# Editing a nanobody against a class B acid phosphatase

The nanobody covered a patch of strands, helices and loops on a class B acid phosphatase from Actinomycetes. This surface offered an accessible strand backbone, several acidic side chains and a few basic and hydrophobic ones. All structures and binding outcomes here were computed, not measured.

Target sequence: MNLKGACAVVLAATALTATALSGTASAAPSTLPSYSQWQADVKQAVDPVIPWLRDRVAQGGSKLAIVLDIDNTSLETEYNPGRPNKPVLAVAQWADQHNVSVLFVTARTSSSSARSQLGSAGYPVDGICTRQSGEGTAEGKQRCRRELTEEGYTITANIGNRSTDLEGGDYERGFKLPDYDGQLS

Starting nanobody: QVQLQESGGGLVMTGGSLRLSCAVSGRTFRLPSMAWFRQAPGKEREFVSGMRLLGGRTYSADSVKDRFTISRDKTKNTVYLQMNSLKPEDTAVYYCAATLLVNPDAIQNEEAYDYWGQGTQVTVSS

Predicted starting complex, target first:
Amino acid sequence: MNLKGACAVVLAATALTATALSGTASAAPSTLPSYSQWQADVKQAVDPVIPWLRDRVAQGGSKLAIVLDIDNTSLETEYNPGRPNKPVLAVAQWADQHNVSVLFVTARTSSSSARSQLGSAGYPVDGICTRQSGEGTAEGKQRCRRELTEEGYTITANIGNRSTDLEGGDYERGFKLPDYDGQLS
Amino acid sequence: QVQLQESGGGLVMTGGSLRLSCAVSGRTFRLPSMAWFRQAPGKEREFVSGMRLLGGRTYSADSVKDRFTISRDKTKNTVYLQMNSLKPEDTAVYYCAATLLVNPDAIQNEEAYDYWGQGTQVTVSS
């Protein structure tokens, strides 16, 4: 589960005296990891993307695209609101340089702040699809990918931090970023 | 950044034709949609015609659909509005606009558009 929880073995405080154990609440195992640990986990999940895209682009096809989730995937919404998640930004920049469209599919219902934040963060933005009123989050993301596919895009990679980002298909390869059992929304 | 520049406006007689051009610079033809809007004096700006650039599907307001045609030249990064059978009521400033929003209803929705040209005047005289 969350490995930070291993510290629940505070029984090891065994050793120490009871007072050391009283600092317990300070390190709840279910809390989010540090920024540096999150970045390391993101990098590990993202590292295979560009090699896979390079091979996929070499196979040919037209209207190739990637789909990115926005919050806690493209942007560091929890840790540093509005700032780019650099490993994901690197993927988007690579895609842009290789004529692969960079599309965003988001549970947000409004595109204006999303467009502004992504632009300020340095993302190439070739399109944004938002959730419609009354849709569930997974439903809206599935609809977006279906509609983009029907319009003619080939969604080669689909990258998101929540399992709902990957439900429903309409992409060739999914890449799941860490969400720490839903603690990153 | 996307920049849009209209040209081709001017004075034309009723029944005449005019072709507007919208040159796109900056990020080029991976934009999902572009449209023409117009604003007559004293009126709200209104949708004229729009295009999904990937698939080429076009949309036009009912008042112009038999007379105006939107098109593009991918090699010149340019979108056009061919206006035929012009009427005095077509007199307006015509604006080229682009949106990154790919939702189905976005193309006719003025609020979806974040990139706008400066406008070009079309005057149709009797």

Numbering ran sequentially along each chain, without an antibody scheme. The starting nanobody served as the first lead.

## 1. p.Leu101Thr

Binder Leu101, in CDR3, only grazed target Ser111, Ile128 and Thr130. With threonine there, predicted engagement remained about steady, and the edit was not kept. Thr101 hydrogen-bonded to target Ser111 and Arg115, while binder Leu100 lost contact with target Asp126. The new bonds may have merely repaid the cost of taking polar groups out of water.

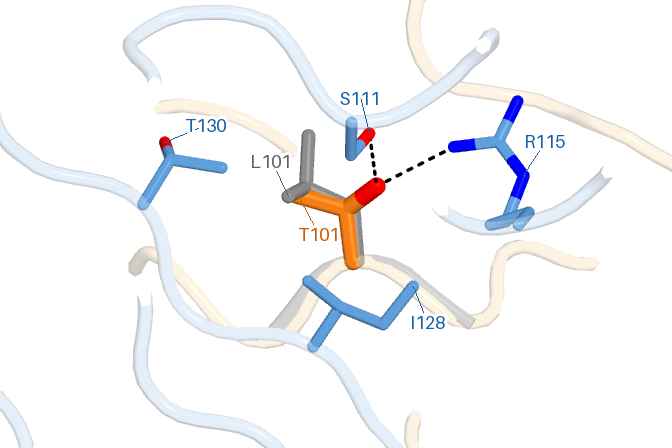
The p.Leu101Thr site, with the old side chain gray, the new one orange, and target Ser111, Arg115, Ile128 and Thr130 blue. Each close-up shows one of several predicted models, with close polar atoms joined by dashes; the description keeps to bonds found in a majority of the models.

## 2. p.Arg27Gln + p.Arg30Asp

Both CDR1 arginines formed salt bridges with target Asp96 and Asp126. Arg27 also touched target Pro124, and Arg30 reached target Asn99 and Ser101. So edited, the binder was predicted to bind far less strongly than the current lead. No reliable pose emerged. Removing two positive charges and adding a negative one beside two aspartates probably caused repulsion, though neither edit was isolated.

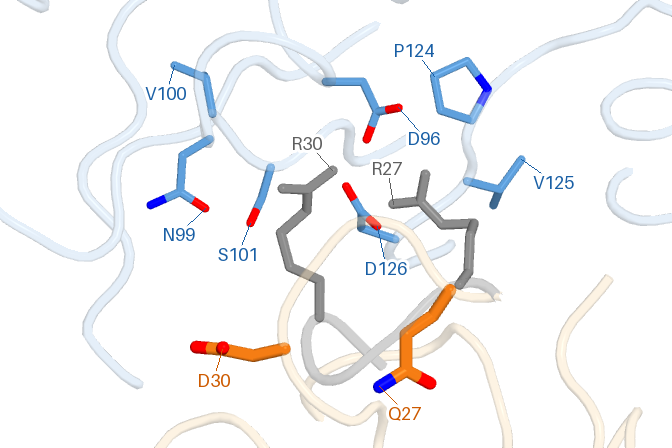
The p.Arg27Gln + p.Arg30Asp variant laid onto the earlier pose, near target Asp96, Asn99 and Asp126.

## 3. p.Leu54Ile

In CDR2, Leu54 rested against target Lys63, Glu151, Gly152 and Tyr153. Carrying isoleucine, the binder improved in predicted binding and became the current lead. Ile54 kept all but the Gly152 contact, and its backbone hydrogen-bonded to Lys63. Binder Arg27 traded its salt bridge with target Asp96 for a bond to the target's Val125 backbone. Branching nearer the main chain may have seated CDR2 better.

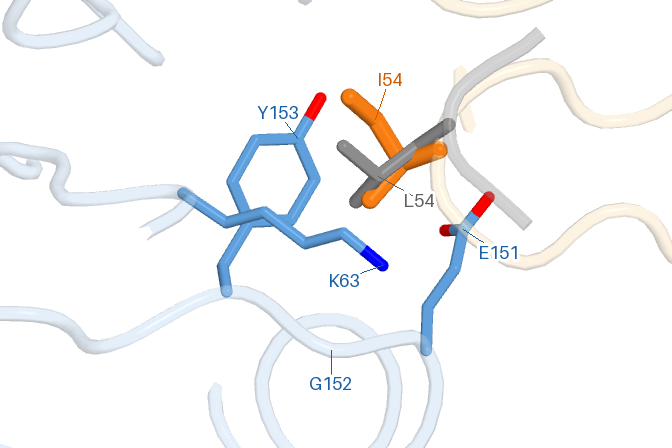
The p.Leu54Ile site with target Lys63, Glu151, Gly152 and Tyr153.

## 4. p.Pro104Tyr + p.Asp114Gln

In CDR3, Pro104 lay against target Glu147, and Asp114 formed a salt bridge with target Arg115. The pair of edits enhanced modelled affinity, and both joined Ile54 in the current lead. Tyr104 still touched Glu147 and added a hydrogen bond to its backbone, while Gln114 met Arg115 without the charge pairing. Binder Gly55 gained a backbone hydrogen bond to target Glu151, and binder Arg27 lost its bond to target Val125. A closer fit along the target helix may have helped, but neither edit could be credited alone.

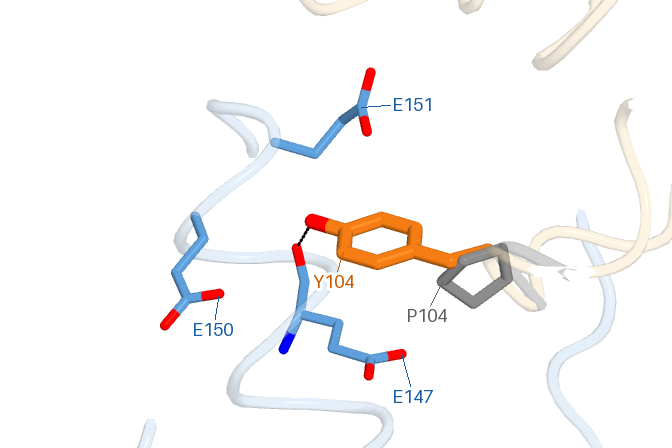
The p.Pro104Tyr site with target Glu147, Glu150 and Glu151.

## 5. p.Leu100Ile + p.Val102Asn

Both CDR3 residues made backbone-to-backbone hydrogen bonds with target Ile128. Leu100 also touched target Arg115 and Val125, and Val102 touched target Cys129 and Leu148. The edits rendered the binder far less potent in predicted binding, with no dependable placement on the target. Either a polar asparagine in a hydrophobic spot or altered branching at position 100 could have disturbed the strand pairing.

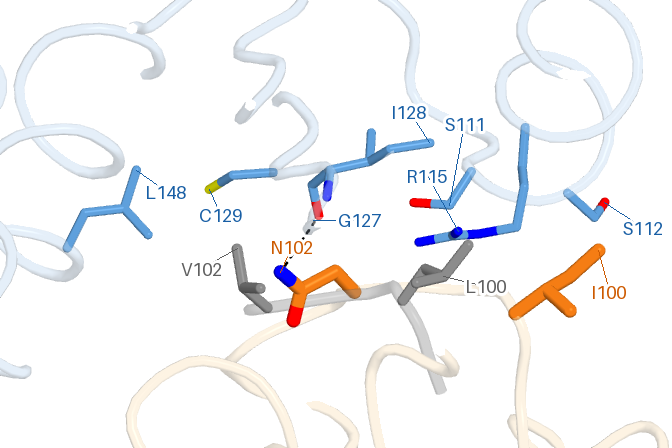
The p.Leu100Ile + p.Val102Asn sites with target Arg115, Ile128, Cys129 and Leu148.

## 6. p.Ile54Trp

Binder Ile54 sat against target Lys63, Glu151 and Tyr153. The tryptophan design performed far worse than the current lead in predicted binding. Trp54 kept the Lys63 and Tyr153 contacts, but both it and binder Gly55 lost Glu151. The large ring probably fitted this site poorly.

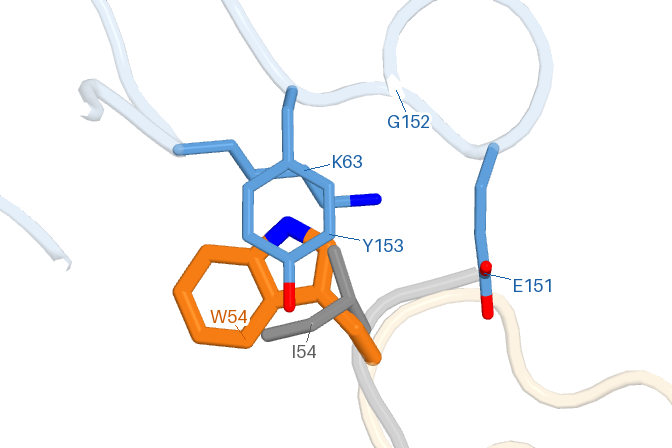
The p.Ile54Trp site with target Lys63, Glu151, Gly152 and Tyr153.

## 7. p.Arg27Leu

In the current lead, CDR1's Arg27 had no persistent target contact. With leucine there, predicted engagement faded sharply, and the pose became uncertain. The lead's contacts did not explain this. Arginine may have supported the loop's shape or supplied longer-range attraction to the acidic surface.

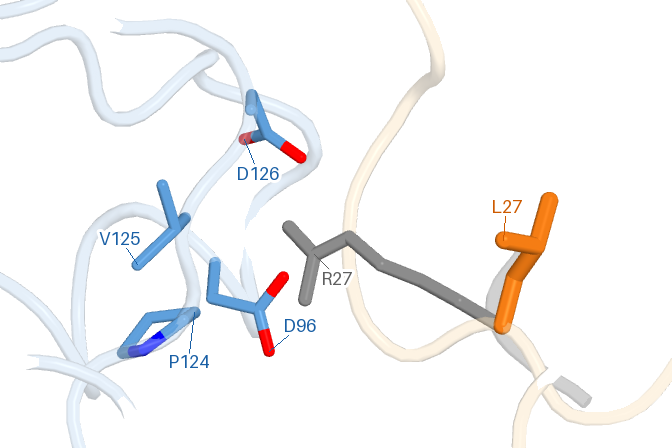
The p.Arg27Leu variant laid onto the earlier pose, near target Asp96, Pro124, Val125 and Asp126.

## 8. p.Arg30Lys + p.Ile54Ser

Binder Arg30 bridged target Asp96 and Asp126 and touched Ser101, while binder Ile54 contacted target Lys63, Glu151 and Tyr153. With both edits, the binder was expected to bind far less strongly. Lys30 kept both salt bridges but lost Ser101. Ser54 kept the backbone bond to Lys63 but packed only against Tyr153, and binder Gly55 lost its bond to Glu151. Reduced packing at either site could have been responsible.

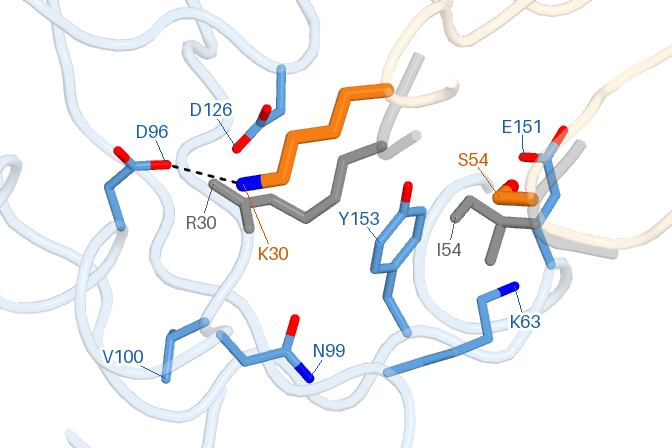
The p.Arg30Lys + p.Ile54Ser sites with target Lys63, Asp96, Asp126, Glu151 and Tyr153.

## 9. p.Arg52Tyr

Arg52, in CDR2, lay along target Glu151 and formed a salt bridge with it. Carrying tyrosine, the binder was severely impaired in predicted binding relative to the current lead. It could not be placed reliably, plausibly because a neutral ring could not replace the charge pair.

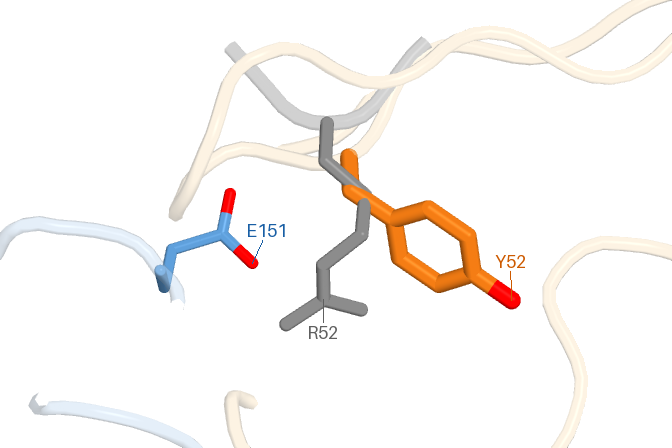
The p.Arg52Tyr variant laid onto the earlier pose, near target Glu151.

## 10. p.Asn103Val

Asn103, in CDR3, touched target Cys129 and hydrogen-bonded to both the backbone and side chain of target Thr130. Valine greatly reduced modelled affinity and left no trustworthy pose. Its side chain could neither donate nor accept hydrogen bonds, which likely removed an anchor on the strand.

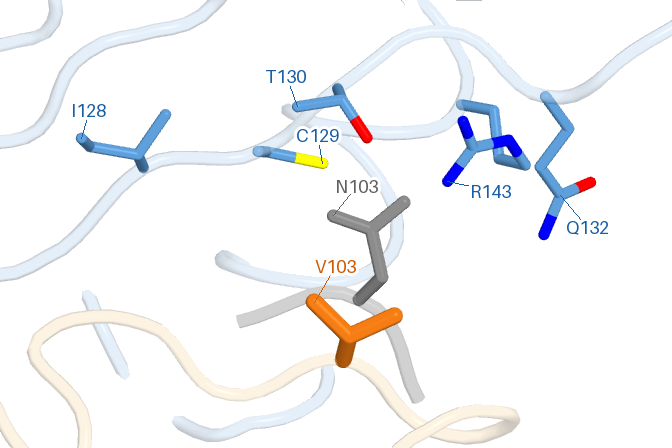
The p.Asn103Val variant laid onto the earlier pose, near target Ile128, Cys129 and Thr130.

## 11. p.Arg52Glu

This edit reversed the charge of binder Arg52, the salt-bridge partner of target Glu151. It rendered the binder far less potent in computed binding, without a well-defined pose. Two facing carboxylates probably repelled, and together with the tyrosine result this suggested a need for positive charge here.

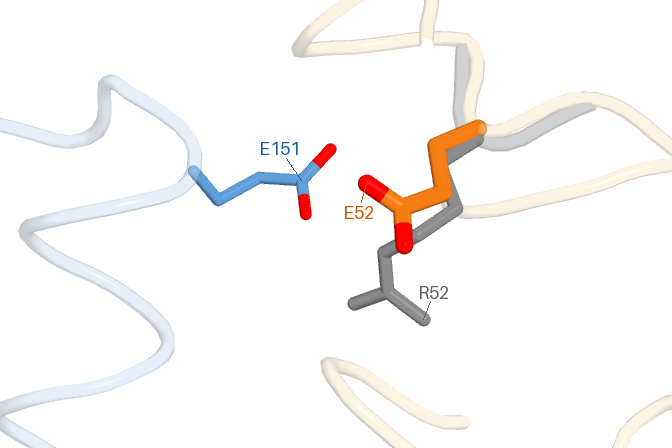
The p.Arg52Glu variant laid onto the earlier pose, near target Glu151.

## 12. p.Tyr104Ile

Binder Tyr104 touched target Glu147 and bonded to its backbone. The isoleucine design performed about on par with the current lead in predicted binding and was not kept. Ile104 retained the packing without the hydrogen bond, and binder Gly55 lost its bond to target Glu151. Neither bond therefore appeared essential.

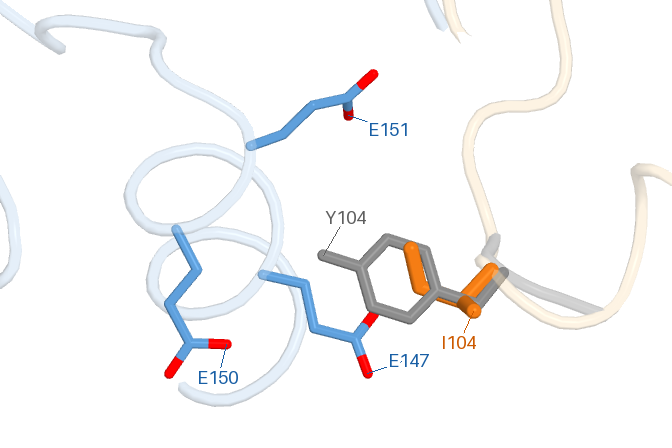
The p.Tyr104Ile site with target Glu147, Glu150 and Glu151.

## 13. p.Arg27Met + p.Leu101Ala

Binder Arg27 had no lasting target partner, and binder Leu101 only brushed target Ser111, Ile128 and Thr130. This design's predicted engagement fell steeply. Met27 likewise found no steady partner, Ala101 grazed Ser111 and Ile128, and binder Gly55 lost its bond to target Glu151. These small changes did not explain the drop. Losing Arg27 was a plausible cause, given design 7, but alanine could also have contributed.

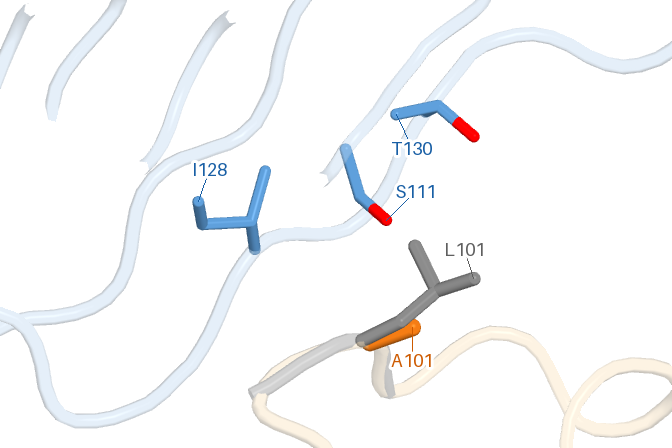
The p.Leu101Ala site with target Ser111, Ile128 and Thr130.

## 14. p.Arg30Ile

Binder Arg30 paired with target Asp96 and Asp126 and leaned on Ser101. With isoleucine, the binder was predicted to bind far less strongly, and no convincing pose was found. A short nonpolar side chain presumably left both aspartates without their charge partner.

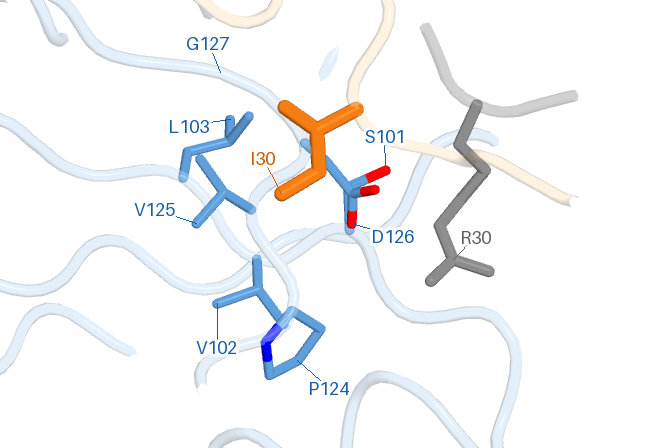
The p.Arg30Ile variant laid onto the earlier pose, near target Ser101, Val125 and Asp126.

## 15. p.Tyr104Arg

Binder Tyr104 met the target helix at Glu147. Arginine was roughly neutral for modelled affinity, so the current lead stood. Arg104 kept packing and hydrogen bonding with Glu147 and added a salt bridge to target Glu150. Binder Val102 and Asp105 gained contacts with target Ile128 and Gln132, respectively, while binder Gly55 lost its bond to target Glu151. The position seemed tolerant, perhaps because it was partly exposed to water.

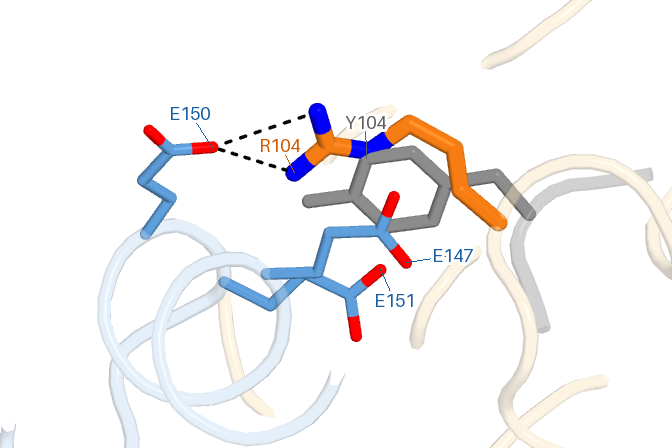
The p.Tyr104Arg site with target Glu147, Glu150 and Glu151.

## The final design and the target's preferences

Design 4 was the best overall. It carried p.Leu54Ile + p.Pro104Tyr + p.Asp114Gln, had a confidently modelled interface, and was predicted to bind far better than the starting nanobody.

Final sequence: QVQLQESGGGLVMTGGSLRLSCAVSGRTFRLPSMAWFRQAPGKEREFVSGMRLIGGRTYSADSVKDRFTISRDKTKNTVYLQMNSLKPEDTAVYYCAATLLVNYDAIQNEEAYQYWGQGTQVTVSS

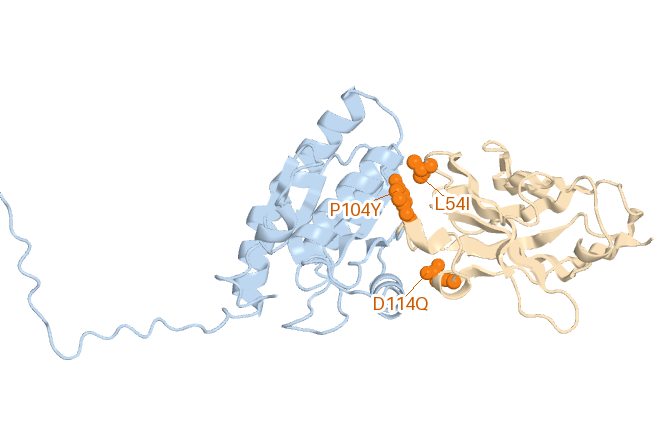
The final complex, with the target pale blue, the binder pale orange and the side chains that differ from the start as orange spheres.

The predictions favored a CDR3 paired with the target strand at Ile128, with binder Leu100 and Val102 supplying hydrophobic packing and Asn103 bonding to target Thr130. They favored binder arginines facing the acidic groups: Arg30 at target Asp96 and Asp126, and Arg52 at target Glu151. Binder Arg27 was also worth keeping despite its lack of steady contacts.

At binder position 54, isoleucine did better than leucine and far better than tryptophan. Position 104 accepted tyrosine, isoleucine or arginine, position 101 tolerated threonine, and Gln114 was never tested alone. The predictions argued against neutralizing or reversing the three arginines, making position 103 nonpolar or adding bulk at position 54. Lys30, Ser54, Ile100, Ala101 and Asn102 appeared only in poorly performing pairs, so their individual costs remained unknown.